# Side-chain replacements in a minibinder against a Pseudomonas DUF1738 protein

The target, a DUF1738 domain-containing protein from Pseudomonas: MAALTAKQKKEYAGESNQNVSDFLAERVEKIFSKIDDCEYKNIWSHPVFSMPYKNLASGTMYNLENSLLLQDSAFEKGYGTSYYLTAKQGFAEGLSNKGEKSHCIIKRFGVPVGYAKDQQEPGLENDGEGKAKAIYIPAAKLTAVFNIAQFTGELPEKFKSRLNTQTPKATPEELETVYQAVLETMPIRLVRVIGSNHYRPAADVIVMNPSNVFKSRLHELNTLLHEVSHSYGHESRKNRISLRDYGKDDKHRAYEELVANLSAQSVIKHLDVTIDPHTREELDKGFMDNHTAYDVSWTRNNLKPADVMKAAHDADRTANPIIYEVVTNLTAKYKANPELPLNPTIKEMVIARISSESKHELENEGPKKPYKKSTYKRK

The starting 65-residue minibinder: MEITEEEFREAFDRVMNSEDIGLFYDLESLLHNPIEEVTEAFLEGDKVYFRTEKGRYFVKDLDDF

The site centres on a target strand running from Lys107 to Pro112. Binder Phe24 and Asp26 pair with it through backbone hydrogen bonds, while the binder's first helix covers target Pro112 and Tyr115. The binder's acidic tail lies by target Ser58, Thr86 and Gln89, and its loop at positions 28 to 37 meets the helical surface bearing target Arg317 and Tyr324. All structures and binding effects here are computed, not measured.

## R9Y and F24E

Binder Arg9, in the first helix, grazes target Ala134. Binder Phe24 pairs with the backbone of target Phe109 and Gly110 and rests against Val111 and Tyr136. Together the replacements are predicted to reduce affinity, and the starting design remains the running best.

No reliable pose emerges. A carboxylate probably suits this hydrophobic patch poorly, though its effect cannot be separated from that of R9Y.

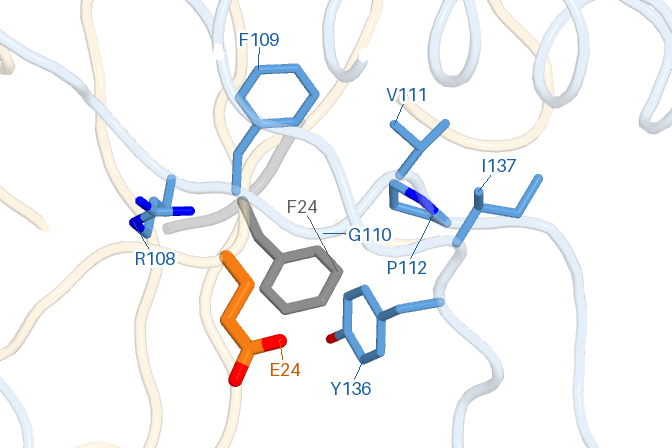
F24E, with the old side chain gray, the new one orange, and target residues including Phe109, Val111 and Tyr136 blue. These views use one predicted model apiece and draw its polar contacts as dashes; the discussion ignores those that don't recur across predictions.

## E36K and D64S

Binder Glu36, in a loop, hydrogen-bonds to target Tyr324, and Asp64 in the tail bonds through its backbone to target Ser58 and Thr60. Under these replacements, predicted affinity moves downward, so neither is kept.

The complex is too uncertain to read. Either the charge reversal or the loss of a tail carboxylate could be responsible.

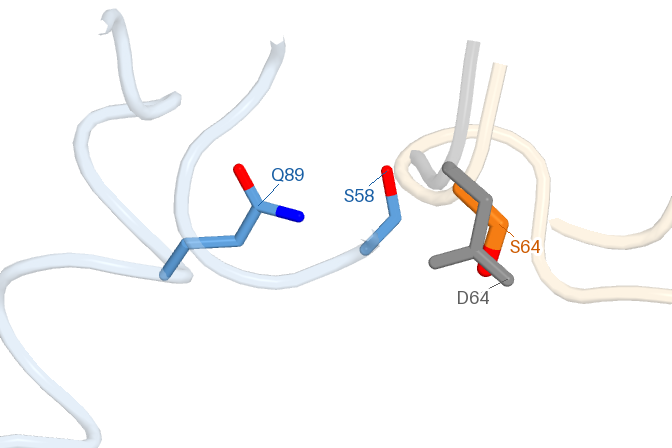
D64S beside target Ser58 and Gln89.

## I21V and F65K

Binder Ile21, in a loop, nestles against target Leu4, Lys9 and Tyr12, while the terminal Phe65 makes a backbone hydrogen bond to target Lys107. Relative to the running best, this design is predicted to be a poorer binder and is dropped.

There is no dependable pose to inspect. Both replacements reduce hydrophobic character, which may be the cost.

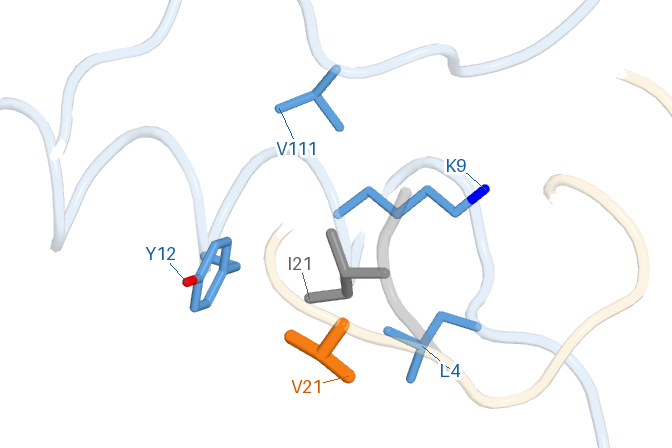
I21V among target Leu4, Lys9, Tyr12 and Val111.

## F8V and D46K

Binder Phe8, in the first helix, only brushes target Tyr136, and loop residue Asp46 forms a salt bridge with target Lys88. The pair is computed to be affinity-reducing and is discarded.

The binder cannot be placed with confidence. Lysine could repel target Lys88, or the smaller valine could loosen the binder's own fold.

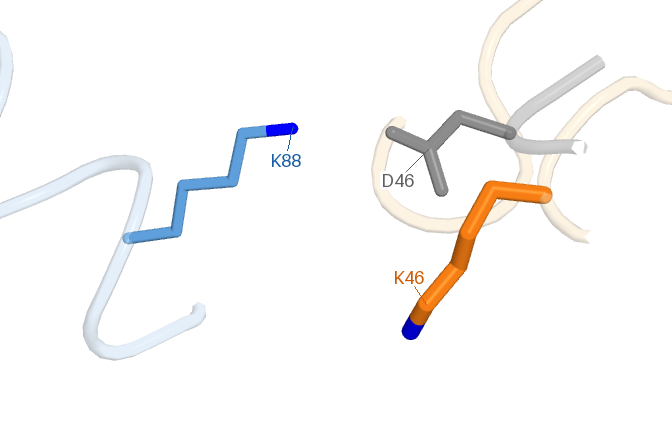
D46K beside target Lys88.

## E19A and K54R

Both positions lie in binder loops. Glu19 hydrogen-bonds to the backbone of target Met1, and Lys54 lies against target Tyr324 while pairing with Glu325. Modelled affinity hardly moves, and the starting design stands.

Ala19 still touches target Met1, and Arg54 hydrogen-bonds to target Tyr324 without the salt bridge. The lost polar contacts seem either minor or compensated.

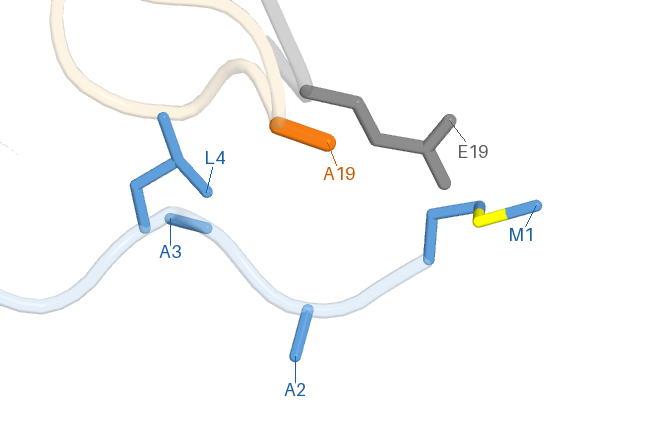
E19A beside target Met1 through Leu4.

## E19F

Here binder Glu19, which both touches and hydrogen-bonds to target Met1, is replaced alone. The prediction is a roughly equivalent binder, so the running best is unchanged.

Phe19 gives up the hydrogen bond and spreads over target Met1, Ala2 and Ala3. Chain ends are often mobile, which may explain why covering this one earns so little.

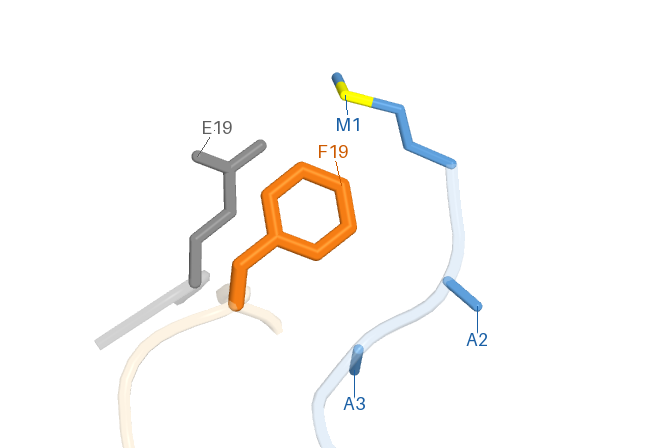
E19F with target Met1, Ala2 and Ala3.

## E19P and L31N

Binder Glu19 sits against target Met1, and loop residue Leu31 leans on target Asn320. The combination is predicted to enhance affinity and becomes the running best.

The pose shifts. Pro19 stays on target Met1, while Asn31 only skims target Thr60 and His270. Binder Ile35 gains contact with target Ile323, and the first helix loses some contacts, including its hydrogen bond to target Tyr115. Proline may stiffen its loop, or asparagine may suit the polar surroundings, but the contacts do not clearly explain the gain.

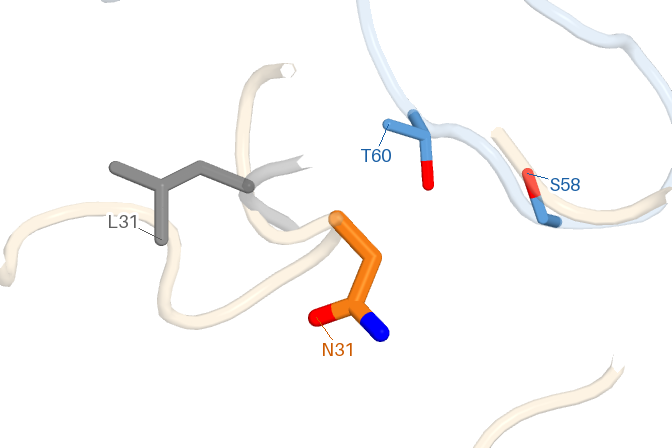
L31N near target Ser58 and Thr60, with the old binder superimposed on the new pose.

## L62D

In the design now carrying E19P and L31N, tail residue Leu62 rests against target Lys107. Under L62D, predicted affinity moves sharply upward, and this becomes the running best.

Asp62 makes both a salt bridge and a backbone hydrogen bond with target Lys107. The pose shifts again, bringing binder Ser29 against target Arg108 and binder Asn31 against target Tyr62. The likely reason for the gain is charge complementarity: leucine offers the lysine only nonpolar contact, whereas aspartate answers its charge.

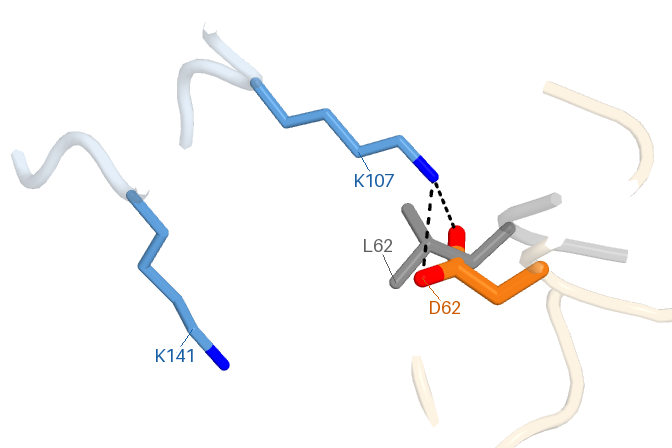
L62D with target Lys107 and Lys141.

## S18Y and Y57L

Binder Ser18, in a loop, grazes target Ala3, and Tyr57 on the third strand grazes target Tyr371. This design is expected to bind about as well as the running best and is not kept.

Tyr18 only just reaches target Ala3 and Leu4, and Leu57 has no consistent partner. Both positions appear too peripheral to matter much.

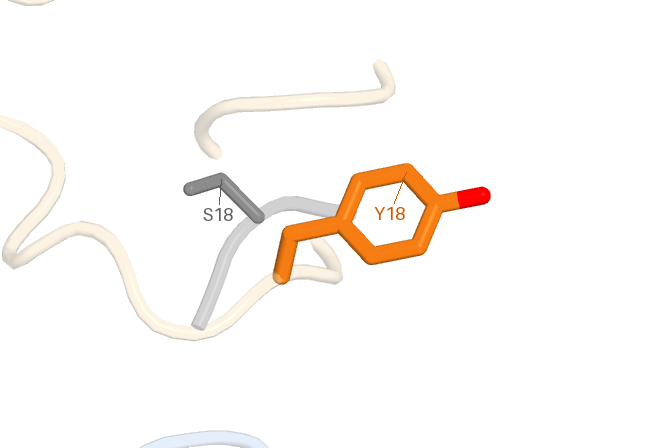
S18Y, with no target residue near enough to draw.

## L27V and D63E

Binder Leu27, in a loop, lightly touches target Tyr376. Asp63 in the tail hydrogen-bonds to target Thr86 and, through its backbone, Gln89. The replacements are computed to be about affinity-neutral and are left behind.

Val27 remains marginal. Glu63 preserves both bonds and adds a salt bridge to target Lys88, perhaps worth little because binder Asp46 and Asp61 already pair with that lysine.

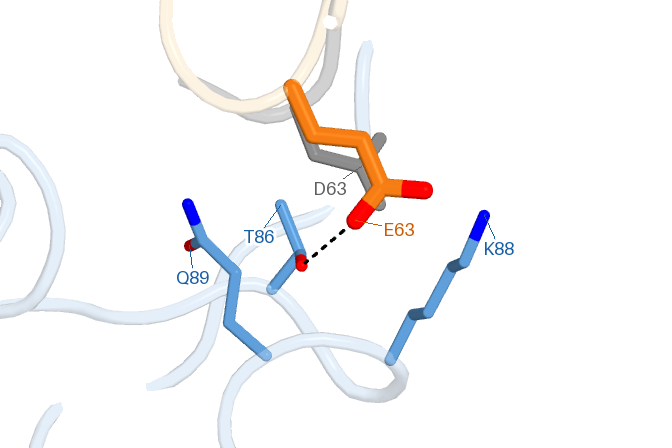
D63E with target Thr86, Lys88 and Gln89.

## D64R

Binder Asp64 holds target Ser58 and Thr60 through its backbone and, in the running best, also hydrogen-bonds to target Gln89. Under D64R, predicted affinity falls steeply, so aspartate stays.

Arg64 abandons those partners for the backbone of target Arg108. The pose shifts, and binder Tyr25 loses its packing against target Lys107 and Phe109. A long cation near several basic target residues probably dislodges the tail. The earlier design containing D64S is consistent with a preference for aspartate, although it also carries E36K.

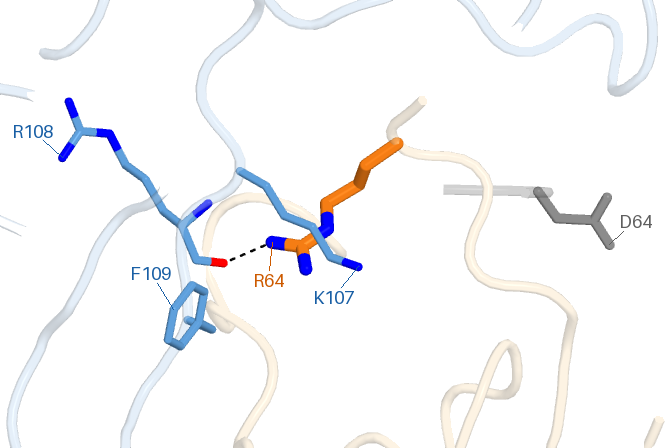
D64R near target Lys107, Arg108 and Phe109, with the old binder superimposed on the new pose.

## E2R

Near the binder's N-terminus, Glu2 forms a salt bridge with target Lys359 but also lies close to the like-charged Glu363. The replacement gives an essentially equivalent binder in the prediction and is not adopted.

Arg2 pairs with target Glu361 instead. This stretch of target carries both charges, so one salt bridge plausibly substitutes for another.

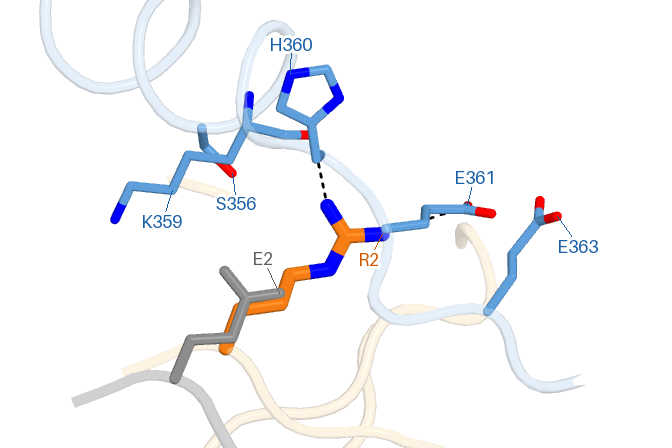
E2R with target Lys359, Glu361 and Glu363.

## P19I and E40Q

Binder Pro19 lies on target Met1, and Glu40 on the first strand now only brushes target Ser374. The predicted effect on affinity is about neutral, and the running best holds.

Ile19 keeps the contact with target Met1, while Gln40 skims target Leu124 and Glu125. Neither the proline ring nor this peripheral charge appears essential.

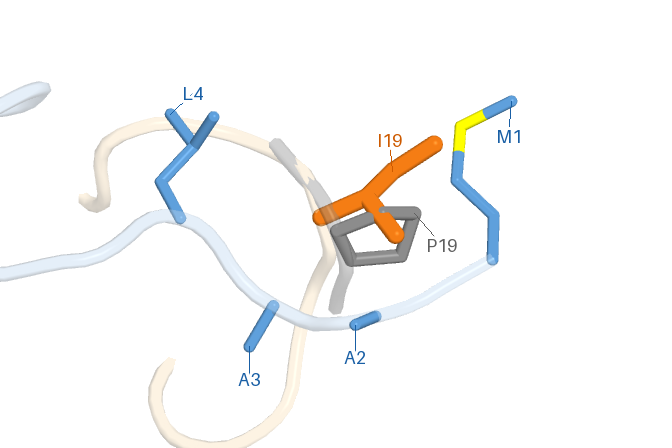
P19I beside target Met1 through Leu4.

## P19A and D46N

Binder Pro19 touches target Met1, and binder Asp46 pairs with target Lys88. Computed affinity stays roughly level, and neither replacement is retained.

Ala19 maintains its contact, but Asn46 loses the salt bridge and scarcely reaches the lysine. That bridge seems dispensable here, so the earlier loss with F8V and D46K may reflect charge reversal, the valine or the different starting pose.

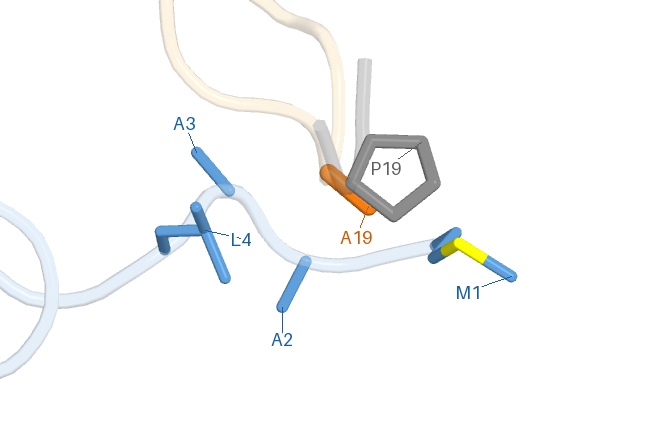
P19A beside target Met1 through Leu4.

## E53D

Binder Glu53, in a loop, hydrogen-bonds to target Tyr324. The design is predicted to be about equivalent to the running best, which it does not displace.

Asp53 makes the same bond, suggesting that either length of acidic side chain can reach.

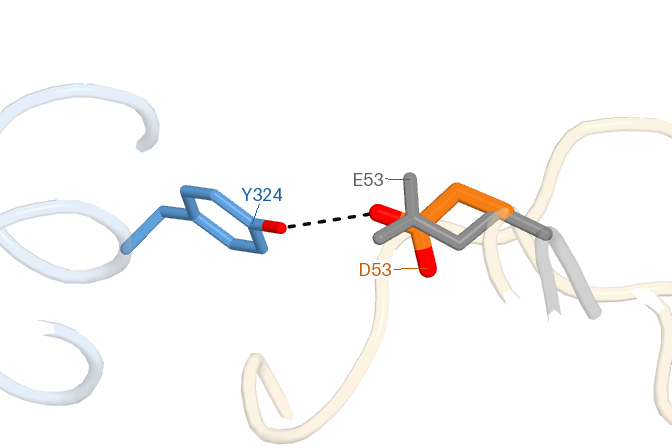
E53D beside target Tyr324.

## The overall best design

The best design carries E19P, L31N and L62D. Its interface is modelled with confidence, and it is predicted to bind far better than the start.

Its sequence: MEITEEEFREAFDRVMNSPDIGLFYDLESLNHNPIEEVTEAFLEGDKVYFRTEKGRYFVKDDDDF

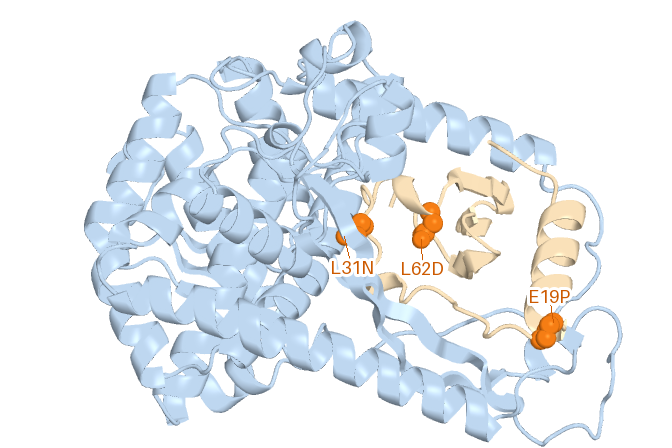
The whole complex, with the target pale blue, the binder pale orange and the side chains that differ from the start as orange spheres.

## What this target wants from a binder

The predictions most clearly favor short acidic side chains in the binder's tail: Asp62 against target Lys107, and Asp64 by target Ser58, Thr60 and Gln89. Single replacements support both.

In the modelled interface, binder Leu23, Phe24 and Tyr25 supply hydrophobic cover for target Phe109, Pro112 and Tyr136, while the backbone at binder positions 24 and 26 pairs with the target strand. Nearby, binder Glu28 forms a salt bridge with target Arg317, and binder Asn31 hydrogen-bonds to target Asn63 and Asn66. None of these contributions is tested in isolation.

Binder position 19 accepts varied side chains, position 2 either charge, and positions 53 and 63 either acid. Extra contacts at the edges bring no evident predicted gain. Above all, the predictions favor avoiding arginine at 64 and leucine at 62. More tentatively, because the evidence comes from paired replacements, they favor keeping Phe24 and Ile21 and avoiding a positive charge opposite target Lys88.